Designing a minibinder against an archaeal HDIG domain

The surface this binder covers is mostly helical, a stretch of nonpolar side chains bordered by histidines and charged residues. It belongs to an HDIG domain-containing protein from a Candidatus Aenigmatarchaeota archaeon. Every structure and every change in binding described here is a computed prediction, not a measurement.

Target sequence: MVKKNMKKLIELAKKIRDENLRKKVIEFLTNPKLSHPEFKKYPREKIEEAVTPFTVSSPSGGMTVERDVLNHTIAVTEMCISASEILEKNFGLRLNRDFLIAAALLHDIMKVFEWKKTKEGVEHTGVMLDHTMLAVAELYKRDFPEEVIHIVASHIGERPDSSKNF

Starting binder, 70 residues: MSSREELLLAVLIIGIAELVLQHAESSGNRGNPDEKLERALRAVMESDPDPADDPDARRRIADDVLDGRR

Modelled complex:
Amino acid sequence: MVKKNMKKLIELAKKIRDENLRKKVIEFLTNPKLSHPEFKKYPREKIEEAVTPFTVSSPSGGMTVERDVLNHTIAVTEMCISASEILEKNFGLRLNRDFLIAAALLHDIMKVFEWKKTKEGVEHTGVMLDHTMLAVAELYKRDFPEEVIHIVASHIGERPDSSKNF
Amino acid sequence: MSSREELLLAVLIIGIAELVLQHAESSGNRGNPDEKLERALRAVMESDPDPADDPDARRRIADDVLDGRR
């Protein structure tokens, strides 16, 4: 199932019409890197295997679950495309779909450097910058459009009262 | 629409998409996520707050709709 979803991720990236942006997005999705020499010590999970642990409330107390990074990114991107269609059709609002799709695909990709699987479960790699800041730095270094960088930097992904969603 | 307003709208869309998916997870994936998305978007777009001035208010409106408080 995970291997099928990598195909879906690339299929979504191919909806980006601007060839230069599309190539940059696909290249980064398939080979995300931390370019700064001091950051190369942090391990990378494969996107197909990367998870984010978080705590949910339950009657028996807090419970840790794992959210699949690849499938979540696909779902967010598909919803963003649907949302843009709704806004255009029902509210007459047009926005740059290339920038939206690129930002949606890239916004969580650097989570592959935040968490690693070990024999004891899922552990933090020790990197102190979160995935959003890591993405901004790498997209900036790679000359991504300013608009894509701003959207990634400003995204809101978690409810304010949920301090355990890392 | 200005380019600043376009960027803020894109940020809003990603945030609402995340809220819809979080709500689906906590409700056991019941309901139609496309219908939830449209309801949340409509409530936000039909509200009176200035979009550029209060993105947190827009997020709260979407959250209230999805949780049944609106």

The binder's first helix lays Ile13, Ile14 and Leu21 against the target and points Glu18 toward target His72 and His107. Its second helix adds Leu37, Leu41 and Met45, and its third reaches target Ile156. Each variant mutates the current lead, meaning the best binder so far, initially the starting sequence.

Problem: What follows from p.Met1Glu, at the binder's amino terminus, together with p.Arg42Thr in its second helix?

Solution: Predicted affinity is about the same, and neither mutation is kept. Binder Met1 only grazes target Arg94, and Glu1 finds no lasting partner. Threonine at 42 rests against target Phe91 as arginine does, suggesting that this contact needs neither length nor charge.

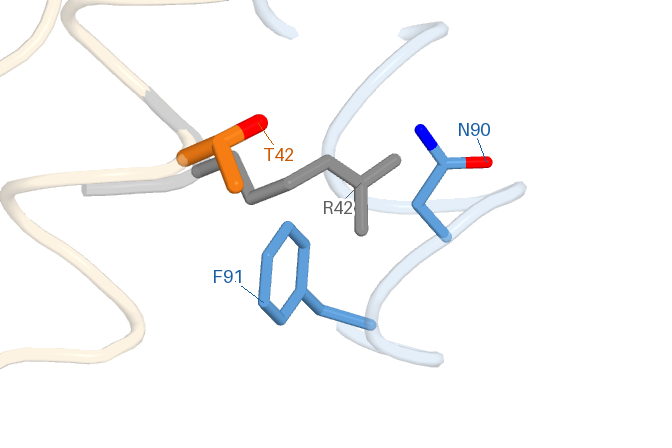
Binder mutation p.Arg42Thr, with the old side chain in gray, the new one in orange, and target Asn90 and Phe91 in blue. Each close-up shows one of several predicted models, with close polar atoms joined by dashes; only those that persist from model to model count as bonds in the text.

Problem: How does p.Arg59Tyr, in the third helix, affect the complex?

Solution: It is predicted to stabilize the complex, and this variant becomes the current lead. Both side chains lie against target Ile156, but an aromatic ring may suit that nonpolar partner better than charged arginine does. Elsewhere, binder Gln22 gains a hydrogen bond to the backbone of target Arg159, while binder Glu38 loses one to target Asn90.

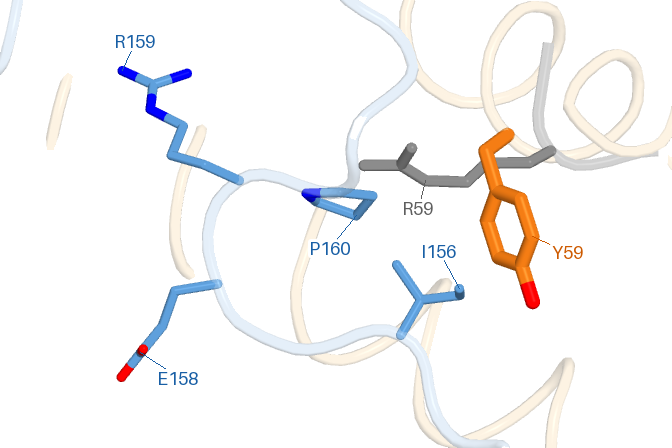
Binder mutation p.Arg59Tyr with target Ile156, Glu158, Arg159 and Pro160.

Problem: What happens when p.Glu18Asp shortens an acidic side chain in the first helix?

Solution: Predicted affinity is lower, so Glu18 stays. Glutamate hydrogen bonds to target His72 and His107, whereas aspartate holds only His72. Both sit near the like charge of target Asp108, so the shorter residue probably still suffers repulsion while getting less in return.

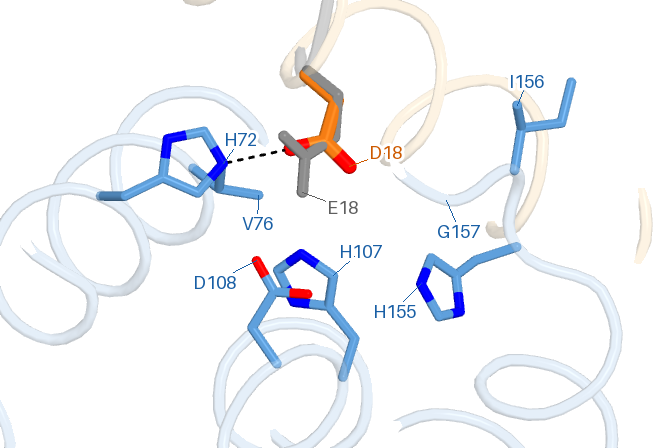
Binder mutation p.Glu18Asp near target His72, His107 and Asp108.

Problem: What does one extra carbon do in p.Val20Ile, also in the first helix?

Solution: Predicted affinity hardly moves, and Val20 remains. Either branched side chain leans on target Met79, and the larger one reaches no new partner.

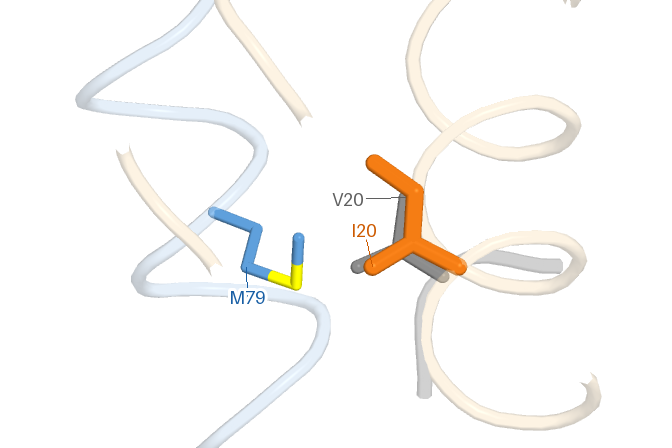
Binder mutation p.Val20Ile beside target Met79.

Problem: How do p.Leu7Phe in the first helix and p.Tyr59Phe in the third fare together?

Solution: The complex is predicted to be about as stable, and neither is adopted. Binder Phe7 retains target His150 and Ile151 while trading Glu147 for Ser154. Binder Phe59 still meets target Ile156, which suggests that the tyrosine hydroxyl is dispensable there.

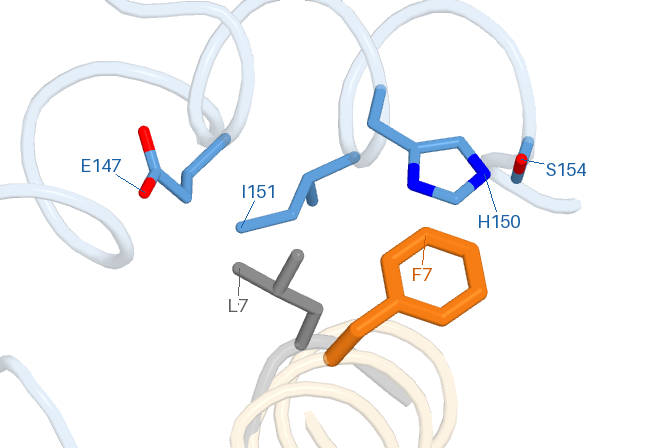
Binder mutation p.Leu7Phe with target Glu147, His150, Ile151 and Ser154.

Problem: What if p.Glu18Asp is paired with p.Asp56Glu in the third helix?

Solution: The pair is predicted to destabilize the complex and is dropped. Binder Asp18 again lacks the hydrogen bond to target His107, and neither acid at 56 engages the target consistently. Because p.Glu18Asp alone also lowers predicted affinity, it is the likely cause.

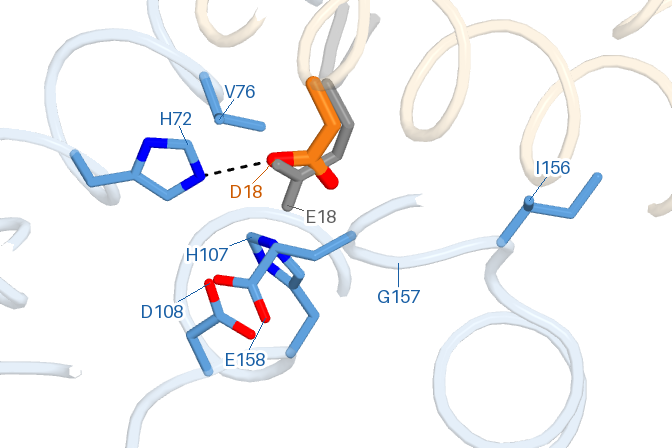
Binder mutation p.Glu18Asp among target His72, Val76, His107 and Asp108.

Problem: In the second helix, p.Met45Leu exchanges one nonpolar residue for another. What results?

Solution: Predicted affinity is lower, and Met45 is retained. Methionine spans target Leu87 and Phe91, but leucine reaches only Phe91, and binder Leu41 also loses touch with target Ile86. A long, flexible chain seems to fit here better than a shorter, branched one.

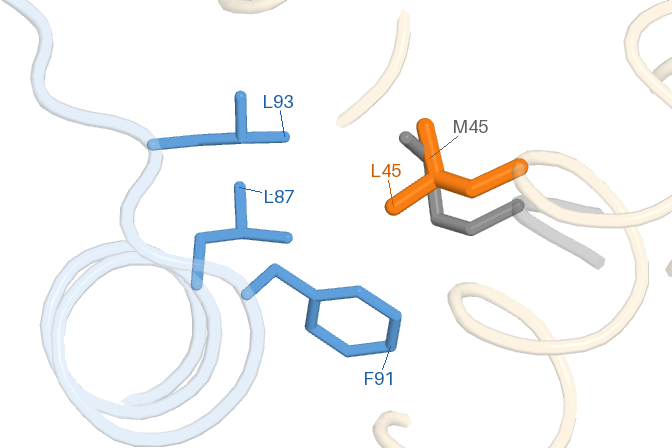
Binder mutation p.Met45Leu with target Leu87, Phe91 and Leu93.

Problem: What is the effect of p.Arg30Tyr, in the loop after the first helix?

Solution: Predicted affinity is essentially unchanged, so Arg30 stays. Neither side chain settles on the target, which may be why such different chemistry is tolerated.

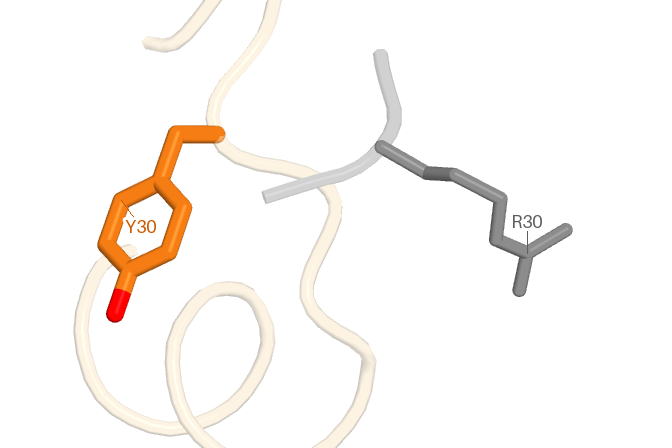
Binder mutation p.Arg30Tyr, with the old binder overlaid on the new pose and no target residue near enough to draw.

Problem: How does the complex respond when p.Glu6Ile removes a charge early in the first helix?

Solution: Its predicted stability holds level, and Glu6 remains. Isoleucine lies on target Leu95, a contact glutamate already supplies, presumably through its carbon stem. The hydrogen bond from binder Gln22 to target Arg159 disappears without evident cost, so it may contribute little.

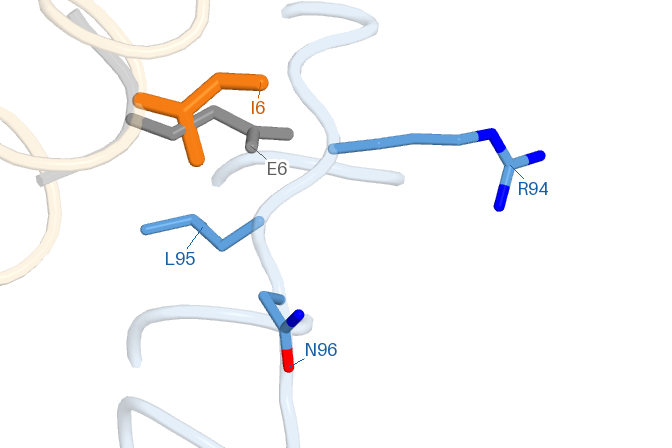
Binder mutation p.Glu6Ile beside target Arg94, Leu95 and Asn96.

Problem: What comes of p.Arg60His in the third helix?

Solution: Predicted affinity is similar, and the current lead stands. Arginine merely brushes target Phe166, whereas histidine settles against it, as does binder Asp63. The contacts do not explain why this added packing brings no gain.

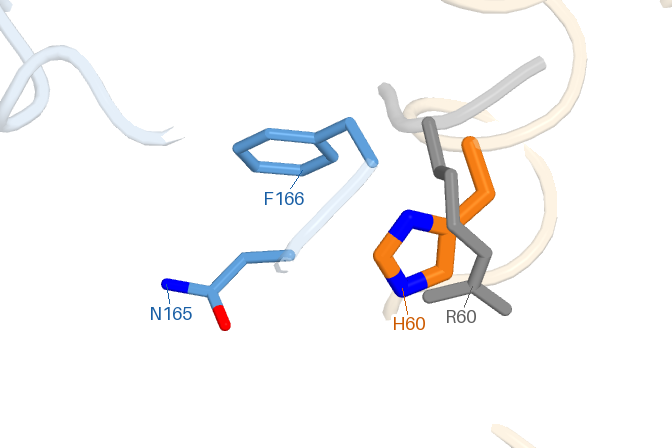
Binder mutation p.Arg60His with target Asn165 and Phe166.

Problem: How does a variant with p.Ile13Asn in the first helix and p.Asp56Thr in the third compare?

Solution: Predicted affinity is far lower, and both are discarded. Binder Ile13 nestles among target Cys80, Ala83, Leu87 and Leu100, of which asparagine keeps only Ala83. Burying a polar amide among nonpolar groups generally costs hydrogen bonds to water without replacing them. Binder Thr56 just skims target Glu158, so position 13 is the likelier cause, although neither mutation is tested alone.

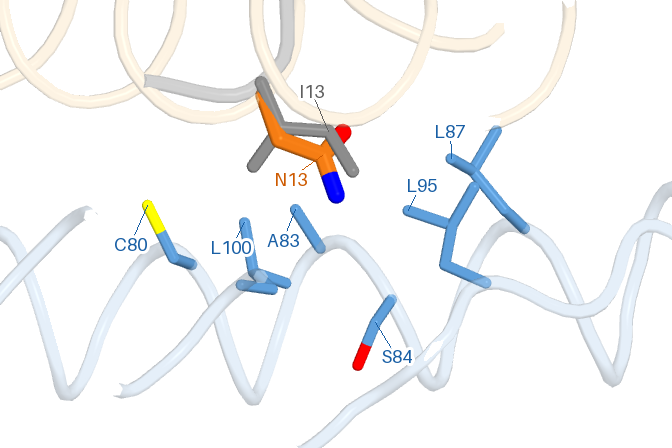
Binder mutation p.Ile13Asn among target Cys80, Ala83, Leu87 and Leu100.

Problem: What happens when p.Leu7Arg puts a positive charge in the first helix?

Solution: There is little change in predicted affinity, and Leu7 stays. Arginine preserves leucine's contacts with target Glu147, His150 and Ile151 and adds a hydrogen bond to His150. Its long stem probably stands in for leucine at a position that also accepts phenylalanine.

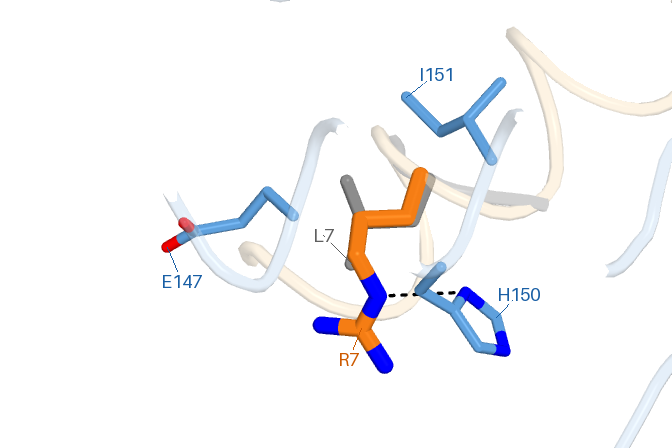
Binder mutation p.Leu7Arg with target Glu147, His150 and Ile151.

Problem: What do p.Leu21Tyr in the first helix and p.Pro33Leu in the second do together?

Solution: Predicted affinity is higher, and both join Tyr59 in the current lead. Binder Tyr21 keeps target His72 and Ala75, gives up Val76 and Met79, and reaches Arg67, whose flat charged group can pair well with an aromatic ring. Binder Leu33 covers target Met79, which proline scarcely reaches, and neighboring binder Asp34 gains a hydrogen bond to target Ser82. The mutations may complement each other around Met79, but neither can be credited separately.

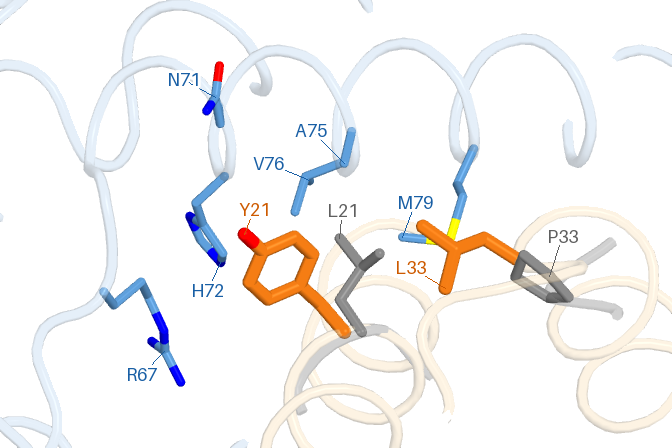
Binder mutations p.Leu21Tyr and p.Pro33Leu with target Arg67, His72, Ala75 and Met79.

Problem: What follows from p.Ile14Tyr in the first helix combined with p.Leu33Ile in the second?

Solution: This variant is predicted to destabilize the complex and is set aside. Binder Ile14 touches target Cys80, Leu100, Ala103, Ala104 and His155. Tyrosine leaves Leu100 and the alanines for target Val76, Ile151 and His107, hydrogen bonding to the last. Binder Ile33 still meets target Met79, but the hydrogen bonds from binder Asp34 and Arg42 to target Ser82 and Asn90 vanish. The ring may be too bulky, or isoleucine may disturb the second helix.

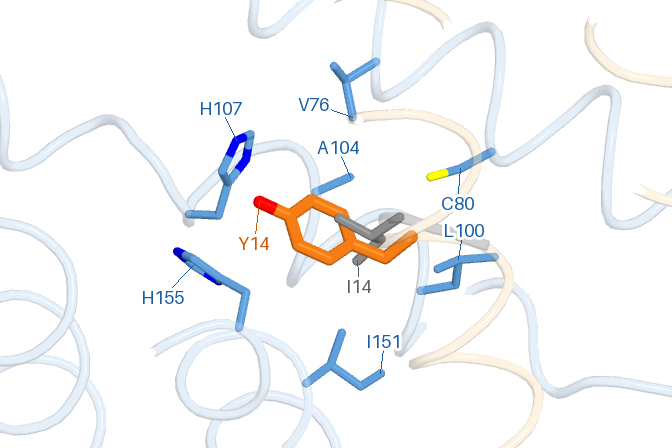
Binder mutation p.Ile14Tyr among target Cys80, Leu100, His107 and His155.

Problem: How do p.Ser3Arg and p.Gly15Ser, both in the first helix, affect the design?

Solution: Predicted affinity stays about level, and neither is carried forward. Both positions go from having no lasting partner to engaging the target. Binder Arg3 forms a salt bridge with target Glu147, and binder Ser15 hydrogen bonds to the backbone of target Ile156. Meanwhile binder Ile14 loses target Leu100 and Ala103, which may offset these additions.

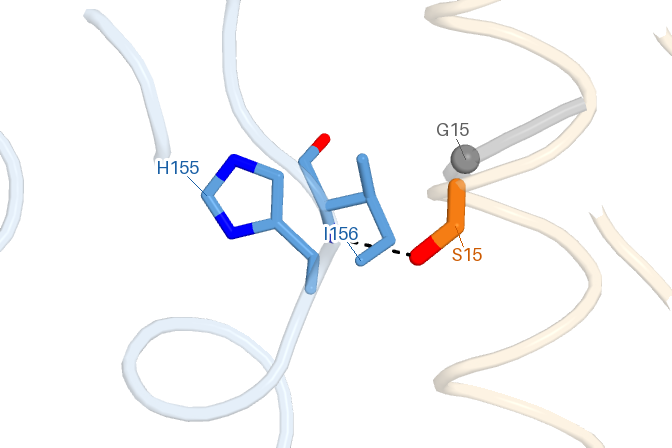
Binder mutation p.Gly15Ser beside target His155 and Ile156.

Problem: What if p.Ile14Val and p.Ser26Ala trim two side chains of the first helix?

Solution: The predicted stability of the complex is much the same, leaving the current lead in place. Binder Val14 keeps only target Cys80 from isoleucine's partners. At binder position 26, serine grazes target Val56 and Ser57 and alanine grazes just Val56, so little seems to be at stake there.

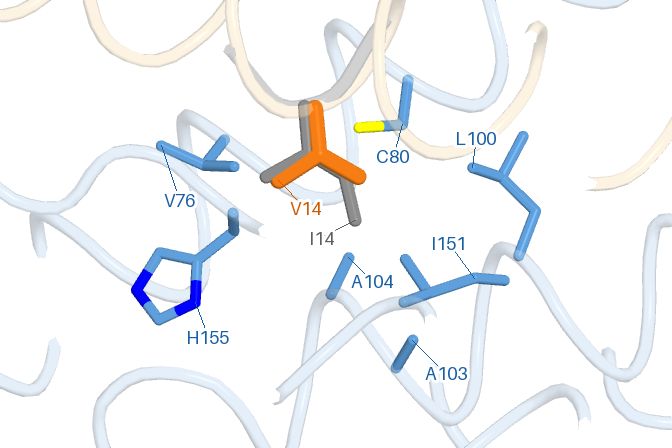
Binder mutation p.Ile14Val with target Cys80, Leu100, Ala103 and Ala104.

Problem: What does p.Ile14Val do by itself?

Solution: Predicted affinity is again about equal, and Ile14 stays. Valine touches target Cys80 and His155 but falls short of Leu100, Ala103 and Ala104. A smaller branched, nonpolar residue apparently suffices, though the contacts do not show why the lost packing costs so little.

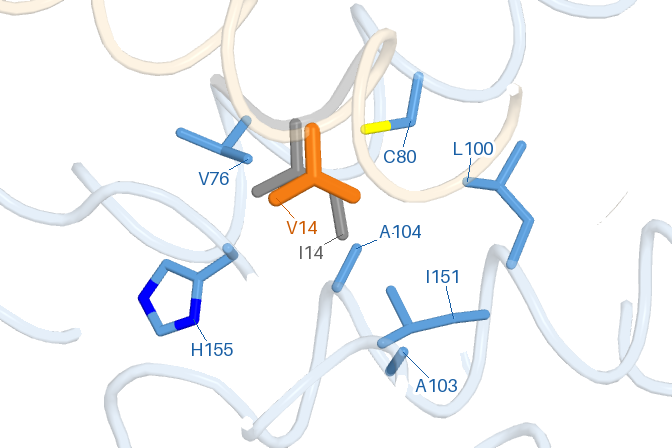
Binder mutation p.Ile14Val among target Cys80, Leu100, Ala104 and His155.

The best design overall carries p.Leu21Tyr, p.Pro33Leu and p.Arg59Tyr. Its predicted affinity is far higher than that of the starting binder, and its interface is modelled with confidence.

Final binder: MSSREELLLAVLIIGIAELVYQHAESSGNRGNLDEKLERALRAVMESDPDPADDPDARYRIADDVLDGRR

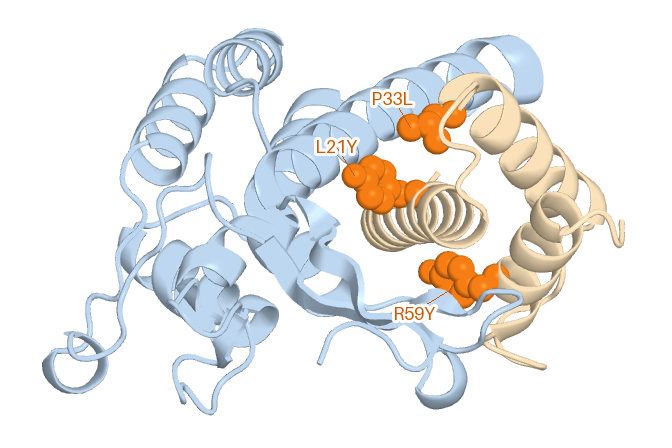
The whole final complex, with the target in pale blue, the binder in pale orange, and side chains that differ from the start as orange spheres.

Against this target, the predictions favor a nonpolar core carried by the binder's first two helices. That means a hydrophobic residue such as isoleucine at 13, facing target Cys80, Ala83, Leu87 and Leu100, isoleucine or valine at 14, and methionine at 45 to span target Leu87 and Phe91. Beside this core, they favor glutamate at 18, long enough to bond with both target His72 and His107. They also favor an aromatic ring at 59 against target Ile156, and binder Tyr21 and Leu33 as a pair, covering target Arg67 and Met79.

The predictions argue against aspartate at 18 and leucine at 45 and, less directly because the evidence comes from paired mutations, against a polar residue at 13 or a bulky ring at 14. Binder positions 6, 7, 20, 30 and 60 tolerate the replacements tried without benefit, and an added hydrogen bond or salt bridge does not by itself ensure higher predicted affinity.